# Antibody Fv substitutions against a DUF7344 domain-containing protein

Target, a DUF7344 domain-containing protein: MYEGIQGSQQDGHRIDELYEVLAHRRRRFVLYELYERDSHVSVSELVDALFAWEHRAGDEQTTRESIRASLVRSHLPRMERAGIVNYDAEANTVSLAPGESQTKQIRDLAISHARR

Starting Fv, with heavy (HC) and light (LC) chains each numbered sequentially: VH: QVQLQQSDAELVKPGASVKISCKASGYINTRSSTHWVKQKPEQGLEWIGYIYPYYGYTKYNEKFKGKATLTADKSSSTAYMQLNSLTSEDSAVYFCKMNNYAYWGQGTTLTVSS VL: DIVMTQSQKFMSTSLGNRVSVTCKASQNVLPDVAWFQQKPGQSPKTLIYSASRRFSGVPDRFTGSGSGTDFTLTINNVQSEDLAEYFCQQYYDSPRTFGGGTKLEIK

Co-folded model of the target and the binder:
Amino acid sequence: MYEGIQGSQQDGHRIDELYEVLAHRRRRFVLYELYERDSHVSVSELVDALFAWEHRAGDEQTTRESIRASLVRSHLPRMERAGIVNYDAEANTVSLAPGESQTKQIRDLAISHARR
Amino acid sequence: QVQLQQSDAELVKPGASVKISCKASGYINTRSSTHWVKQKPEQGLEWIGYIYPYYGYTKYNEKFKGKATLTADKSSSTAYMQLNSLTSEDSAVYFCKMNNYAYWGQGTTLTVSS
Amino acid sequence: DIVMTQSQKFMSTSLGNRVSVTCKASQNVLPDVAWFQQKPGQSPKTLIYSASRRFSGVPDRFTGSGSGTDFTLTINNVQSEDLAEYFCQQYYDSPRTFGGGTKLEIK
Repeated sequence: MYEGIQGSQQDGHRIDELYEVLAHRRRRFVLYELYERDSHVSVSELVDALFAWEHRAGDEQTTRESIRASLVRSHLPRMERAGIVNYDAEANTVSLAPGESQTKQIRDLAISHARR
Repeated sequence: QVQLQQSDAELVKPGASVKISCKASGYINTRSSTHWVKQKPEQGLEWIGYIYPYYGYTKYNEKFKGKATLTADKSSSTAYMQLNSLTSEDSAVYFCKMNNYAYWGQGTTLTVSS
Repeated sequence: DIVMTQSQKFMSTSLGNRVSVTCKASQNVLPDVAWFQQKPGQSPKTLIYSASRRFSGVPDRFTGSGSGTDFTLTINNVQSEDLAEYFCQQYYDSPRTFGGGTKLEIK
């Protein structure tokens, strides 16, 4: 019988959500930027940084508008549901959610993926 | 905290070029953008452009294309703005600013006089 | 270019009063507006970002509000050190643009 199963199941569900967040390069980028910046970052700051990053990498099809749409409609809500960020849609800002242990694990995973 | 230290005031003749520096301290990060802003005496603020040194990306206000060139040295956390073909209309205080709204440099006064 | 308009070039008030500085954008800029304070002979200082969030170290008597096209900086309990010019800026799109400024005088 799985004695840690209830805690393990909740941890496992949490881990699955973290891996889902890390499955998309833009979500990994956002996570890494939030670790490197102040606790609150405007979405426009993230859009500018992400645009600069993708254009440096040669992705000329990307526009600031498409990046903003993907962040607002998909990535930030998904990251918020996973408990990774606090996304304030009214203020158009985002910050890392509290939780030092989880935040460290997420940071380490994001850094590892950014190197690929 | 974060400080942006700009180079000293410049007095130059028309037709010359100048290079204004903006050195960041109190943070480690070349991942921020450096913005440049012009303020003429008794006038408002005018955005020149920004540079993202880490990403190697620069964006200019169309009004300043050809006038301003933005560069940076990642190893020294210093951004630069070169102004070319100076005229009296270029006399102003020039500020650097971190990102869209964060810390401001102290300003560099440029005087273009014959 | 997005035009930011501060229709009030000058405002005068008394110590302890509440004053509001307005800024209107020519199009929707979401809450991507900052407010700056510039005292005579000094560089600007950031007061507000994202229309309503106070920057680090800014007193609670400074508040920002608005979204879309209409933005307001409110100074409660005006102090003598609030003698300055106030600028709004949009950073929704390039080029970034500033309002023309509002000079606050304290009588």

All structures here were computed, and the binding outcomes are predictions drawn from them, not measurements.

## Step 1: HC Tyr50Phe, HC Asn100Tyr and LC Ser50Arg

These three substitutions reduced predicted binding relative to the starting Fv, which remained the reference. HC Asn100 in CDR-H3 had hydrogen-bonded to target Glu45 and Asp48, LC Ser50 had bonded to the backbone of target Ala91, and HC Tyr50 had grazed target Asp48. The variant could not be docked reliably. Replacing small polar residues with bulky ones may have crowded the interface.

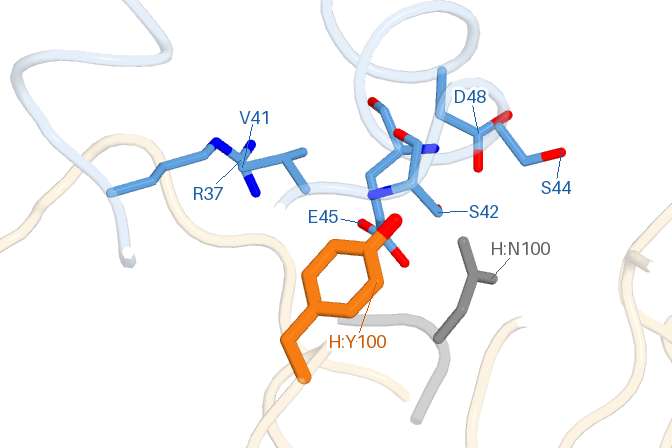
HC Asn100Tyr overlaid on the reference pose near target Glu45 and Asp48, with the old side chain gray, the new one orange and target residues blue. Throughout, dashed lines are the polar contacts of just the one model drawn; only those that persist from model to model count as bonds in the text.

## Step 2: HC Tyr52Phe

HC Tyr52Phe was predicted to bind far better and became the reference. Both rings lay against helical target residues Asp48, Ala49 and Ala52, so the contacts alone did not explain the gain. Possibly this CDR-H2 position had been burying a hydroxyl without a partner, a cost that phenylalanine avoids.

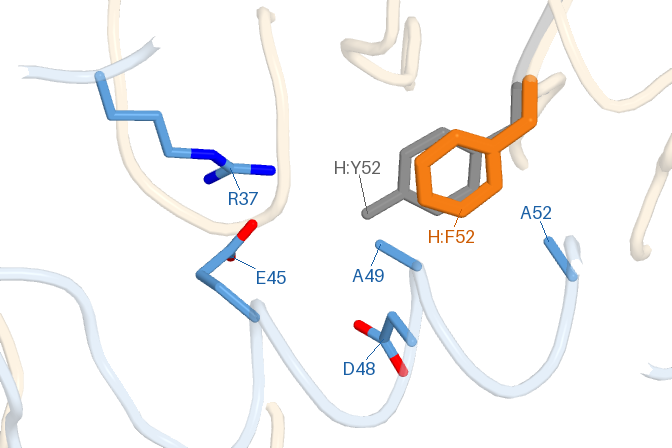
HC Tyr52Phe beside target Asp48, Ala49 and Ala52.

## Step 3: HC Gly56Asp, LC Tyr92Trp and LC Arg96Lys

This trio outperformed the reference in silico and was carried forward. HC Asp56 formed a salt bridge with target Arg56, which glycine had only brushed. In CDR-L3, LC Trp92 kept the tyrosine's packing and backbone hydrogen bond with target Arg68, though not its bond to target Arg64. LC Lys96 preserved the salt bridge to target Asp48 without the arginine's close approach to target Arg64.

Elsewhere, HC Asn100 loosened its hold on target Glu45 and Asp48. Better charge matching may have outweighed that loss, but no substitution was tested alone.

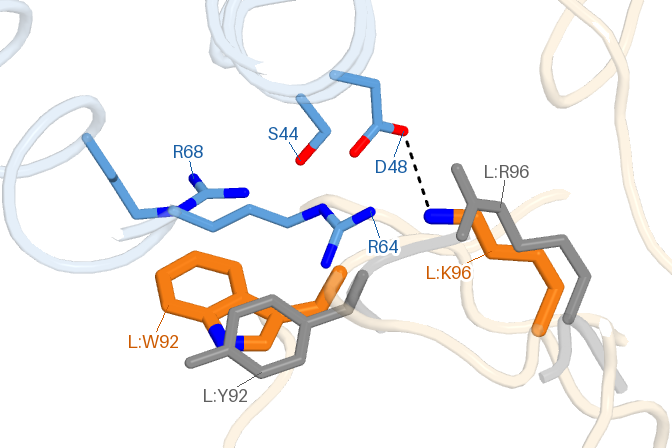
LC Tyr92Trp and LC Arg96Lys with target Asp48, Arg64 and Arg68.

## Step 4: LC Asp32Gln and LC Tyr91Arg

The pair gave a far poorer predicted binder and was dropped. LC Asp32 in CDR-L1 had formed a salt bridge with target Arg68 and hydrogen bonds with target Ser44 and Asn92, while LC Tyr91 had sat lightly against target Ser42 and Ser44. No dependable model of the new complex emerged. Removing an acid and adding a base near target Arg68 may have been unfavorable.

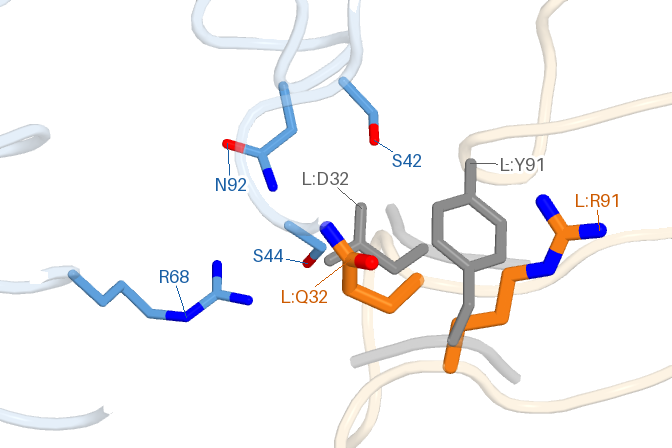
LC Asp32Gln and LC Tyr91Arg overlaid on the reference pose near target Ser44, Arg68 and Asn92.

## Step 5: HC Asn29Leu and LC Trp92Thr

With these two substitutions, predicted binding fell sharply, so the reference stayed. HC Asn29 had hydrogen-bonded to the backbone of target Glu36, and LC Trp92 had rested against target Arg68. The variant's placement was uncertain. Leucine has no polar side-chain group and threonine has no ring to cover an arginine, so either loss could have mattered.

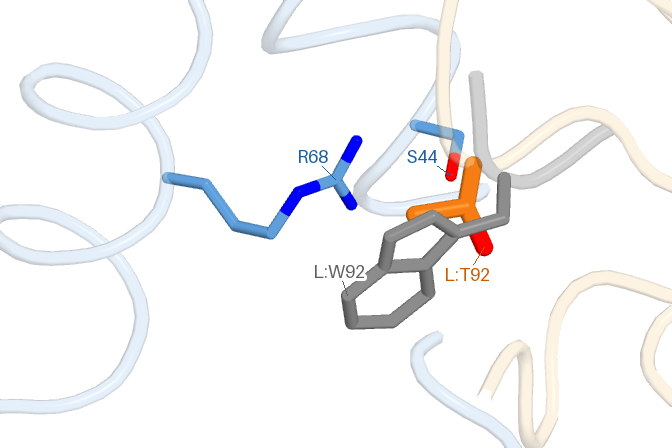
LC Trp92Thr near target Ser44 and Arg68.

## Step 6: HC Asn29Ser and HC Tyr101Phe

Predicted binding was essentially unchanged by this pair, and neither substitution was kept. HC Ser29 maintained the hydrogen bond to target Glu36's backbone and the contact with target Arg37. HC Phe101 lost the tyrosine's hydrogen bond to target His40 and only skimmed target Ser42, suggesting that this bond contributed little.

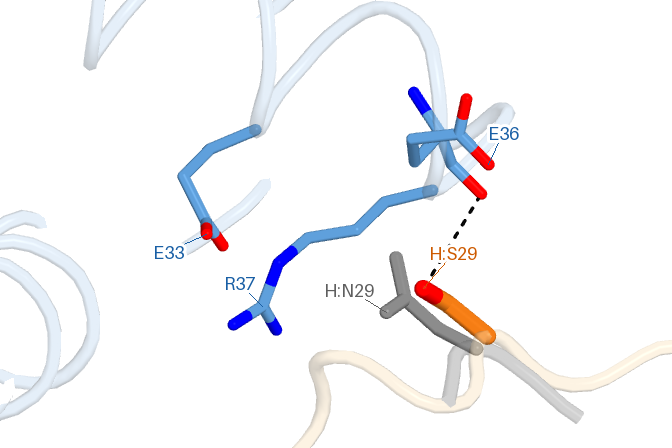
HC Asn29Ser beside target Glu36 and Arg37.

## Step 7: HC Asn29Ser

On its own, HC Asn29Ser again performed about like the reference in silico and was not adopted. Serine reproduced asparagine's bond to the backbone of target Glu36 and still touched target Arg37. Either small polar residue apparently suited this loop, making it unlikely that the previous step had hidden large opposing effects.

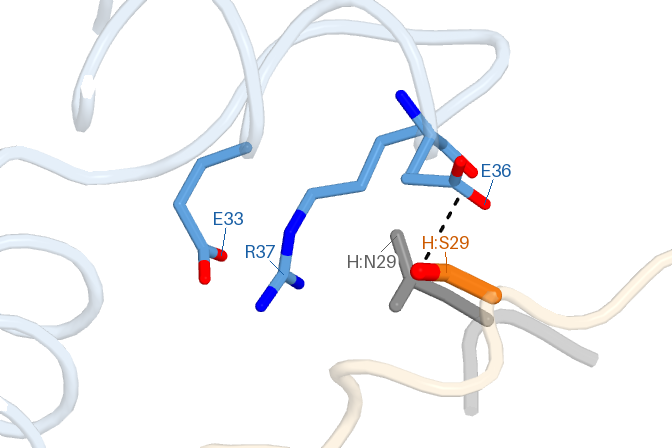
HC Asn29Ser with target Glu33, Glu36 and Arg37.

## Step 8: HC Tyr27Arg and HC Tyr50Arg

The double arginine variant was predicted to bind about as well as the reference, which was retained. The tyrosines had contacted target Asp38 and Asp48, respectively, and each arginine added a salt bridge to the same partner. The cost of stripping water from the charged groups may have cancelled the benefit of pairing them.

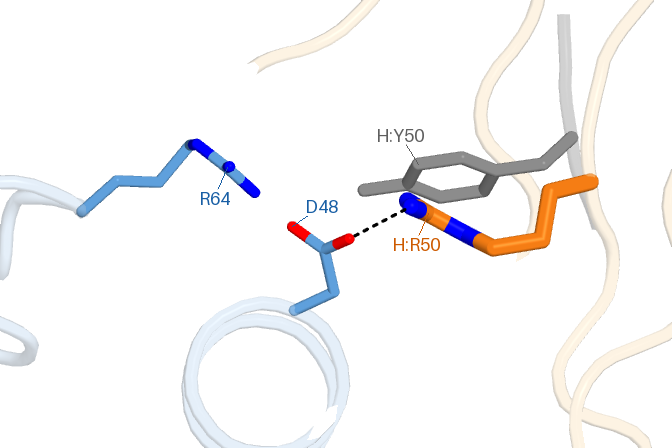
HC Tyr50Arg near target Asp48 and Arg64.

## Step 9: LC Pro31His

LC Pro31His underperformed badly in silico and was discarded. Proline had nestled against target Ala91 and Asn92. Histidine contacted target Glu90 and Ala91 instead, hydrogen-bonding to the Glu90 backbone. Meanwhile, the bonds from LC Ser50 to target Ala91 and from HC Tyr101 to target His40 disappeared. The compact, rigid proline probably let the surrounding loops seat properly.

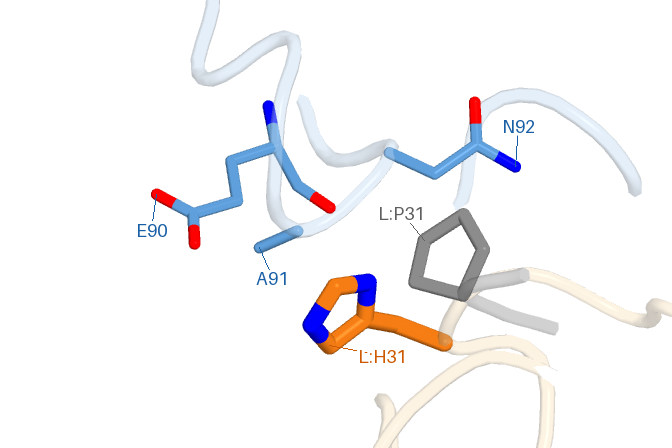
LC Pro31His against target Glu90, Ala91 and Asn92.

## Step 10: HC Tyr55Thr

HC Tyr55Thr was predicted to bind much worse, leaving the reference in place. This CDR-H2 tyrosine had fitted against target Phe29, Ala52 and Trp53 while hydrogen-bonding to target Glu33. Threonine made only glancing contact with target Ala52 and Arg56. The pose moved, and HC Arg31 lost its salt bridge to target Glu33. Tyrosine seemed to anchor the Fv by filling a hydrophobic patch and reaching an acid at its edge.

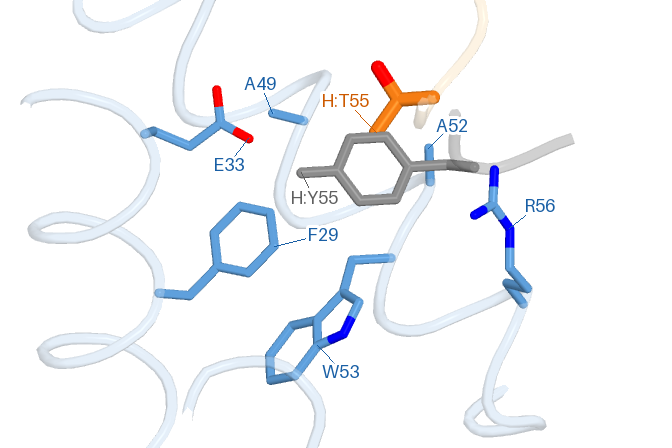
HC Tyr55Thr among target Phe29, Glu33, Ala52 and Trp53.

## Step 11: HC Arg31Tyr and HC Tyr101His

Together these greatly reduced predicted binding and were not retained. HC Tyr31 still lay against target Tyr32, Glu33 and Glu36, but a hydrogen bond to the Glu33 backbone replaced the arginine's salt bridge. HC His101 bonded to target Glu45 instead of His40, and LC Tyr49 and Ser50 lost some packing. Since phenylalanine had been tolerated at HC 101, the lost salt bridge was a plausible cause, although histidine could have done its own harm.

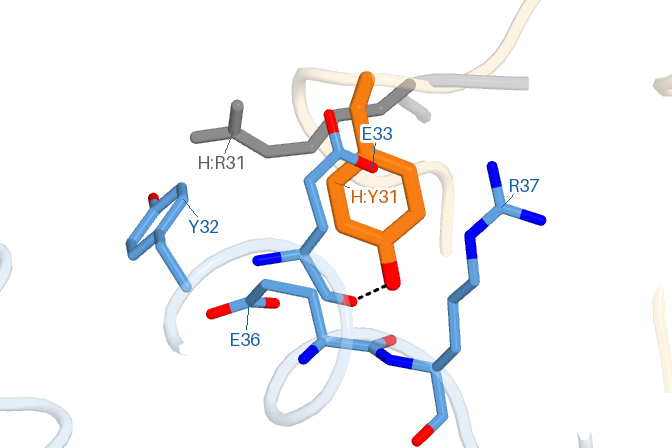
HC Arg31Tyr beside target Tyr32, Glu33 and Glu36.

## Step 12: HC Asn100Asp and LC Asp32Glu

This pair improved predicted binding and became the reference. HC Asn100 had been only loosely engaged, whereas aspartate hydrogen-bonded to target Ser42, Ser44 and the backbone of Glu45. A carboxylate is a good acceptor for hydroxyls and backbone amides, which may have offset the nearby negative charges of target Glu45 and Asp48.

LC Glu32 kept the salt bridge to target Arg68, bonded to the backbone of target Ser44 and traded its hydrogen bond with target Asn92 for packing. LC Lys96 also gained a bond to target Ser44.

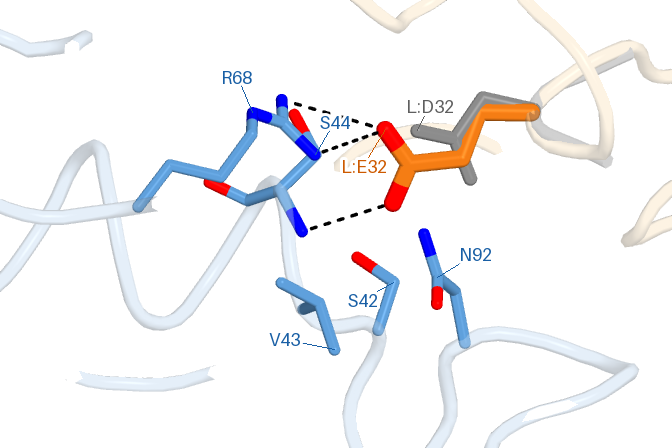
LC Asp32Glu with target Ser44, Arg68 and Asn92.

## Step 13: LC Glu32Asp and LC Ser94Val

These substitutions left predicted binding about level and were set aside. LC Asp32 hydrogen-bonded to target Ser44 and Asn92 but lacked glutamate's bridge to target Arg68. LC Val94 lightly touched target Asp48 and Arg64, where serine had made no consistent contact. HC Asp100 also lost its bonds to target Ser44 and Glu45. The contacts did not explain why these losses cost so little.

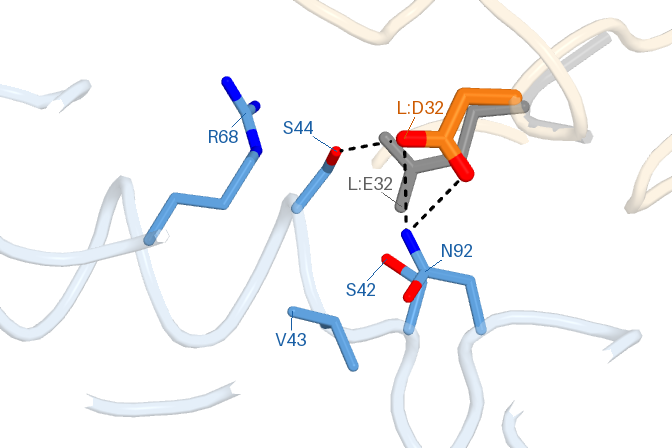
LC Glu32Asp near target Ser44, Arg68 and Asn92.

## Step 14: HC Ser32Tyr, HC Tyr55Trp and HC Asp100Lys

The triple variant was a much poorer predicted binder and was abandoned. HC Ser32 had made slight contact with target Arg37 and Glu45, HC Tyr55 had bonded to target Glu33, and HC Asp100 had engaged target Ser42 and Ser44. Modeling found no convincing arrangement for the variant. All three replacements were larger and may have crowded the site, and lysine could not accept hydrogen bonds as aspartate had.

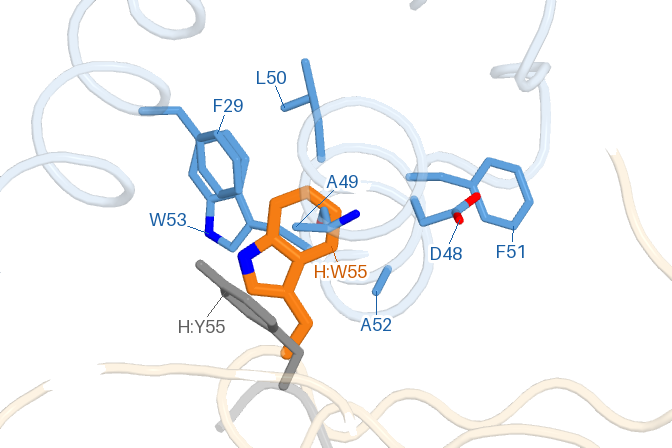
HC Tyr55Trp overlaid on the reference pose near target Phe29, Ala52 and Trp53.

## Step 15: HC Tyr55Arg and LC Pro31Glu

This combination also underperformed by a wide margin in silico, and the reference held. It removed the tyrosine from target Phe29 and Trp53 and the proline from target Ala91 and Asn92, and no trustworthy complex resulted. Charged side chains probably suited these packing sites poorly, though their separate effects were unknown.

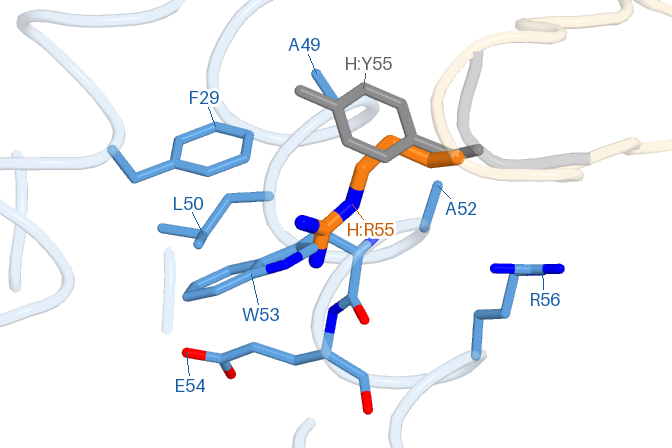
HC Tyr55Arg overlaid on the reference pose near target Phe29, Trp53 and Arg56.

## Step 16: HC Asn29Ser, HC Asn99Gly and LC Glu32Asp

With these three, predicted binding hardly moved, so the reference was kept. HC Ser29 regained a bond to target Glu36's backbone, and HC Gly99 was as marginal to target Glu45 as asparagine had been. LC Asp32 held the bridge to target Arg68 but lost glutamate's contacts with target Ser44 and Asn92. This second neutral reversion hinted, without proving it, that HC Asp100 had supplied most of the gain in step 12.

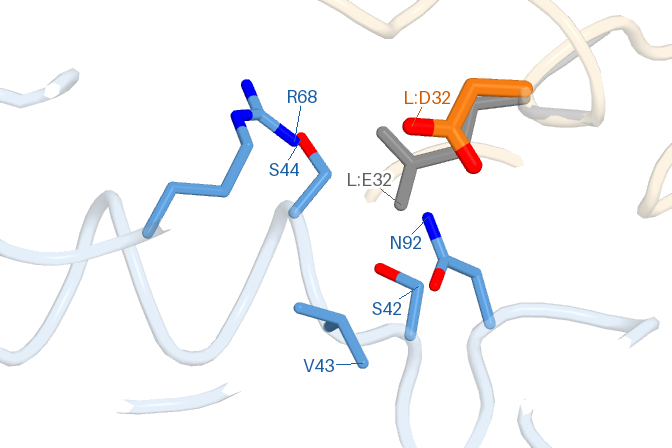
LC Glu32Asp among target Ser42, Ser44, Arg68 and Asn92.

## The resulting design and the target's preferences

The best design came from step 12 and was predicted to bind far better than the start, with a confidently modeled interface. It carried HC Tyr52Phe, Gly56Asp and Asn100Asp, plus LC Asp32Glu, Tyr92Trp and Arg96Lys.

Final sequence: VH: QVQLQQSDAELVKPGASVKISCKASGYINTRSSTHWVKQKPEQGLEWIGYIFPYYDYTKYNEKFKGKATLTADKSSSTAYMQLNSLTSEDSAVYFCKMNDYAYWGQGTTLTVSS VL: DIVMTQSQKFMSTSLGNRVSVTCKASQNVLPEVAWFQQKPGQSPKTLIYSASRRFSGVPDRFTGSGSGTDFTLTINNVQSEDLAEYFCQQYWDSPKTFGGGTKLEIK

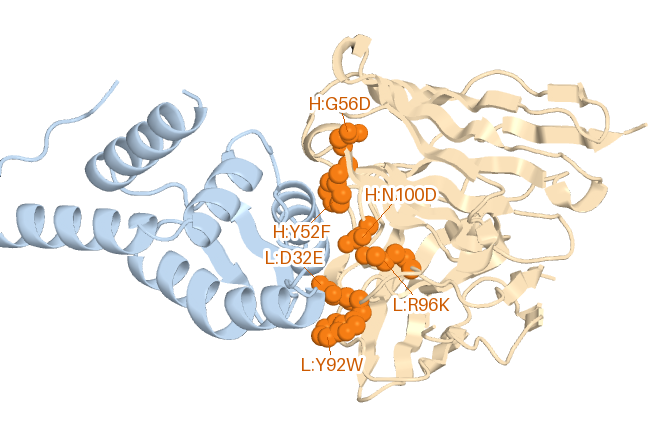
The whole final complex, with the target pale blue, the Fv pale orange and side chains that differ from the start as orange spheres.

Single substitutions gave the clearest guidance. The predictions favored phenylalanine at HC 52 against the helix bearing target Asp48 and Ala49, tyrosine at HC 55 between target Phe29, Trp53 and Glu33, and proline at LC 31 against target Ala91 and Asn92. Either asparagine or serine served at HC 29.

Combined substitutions suggested a preference for arginine at HC 31 opposite target Glu33, and for a small acceptor such as aspartate at HC 100 beside target Ser42 and Ser44. Target Arg68 appeared to want either acid at LC 32 and an aromatic ring at LC 92, while a base at LC 96 paired with target Asp48. The bridge from HC Asp56 was not evident in the final model, leaving its value uncertain.

The predictions argued against replacing HC Tyr55 or LC Pro31 and, less directly, against bulky residues at HC 100 or losing the acid at LC 32. Extra salt bridges from HC 27 and HC 50 brought no predicted advantage.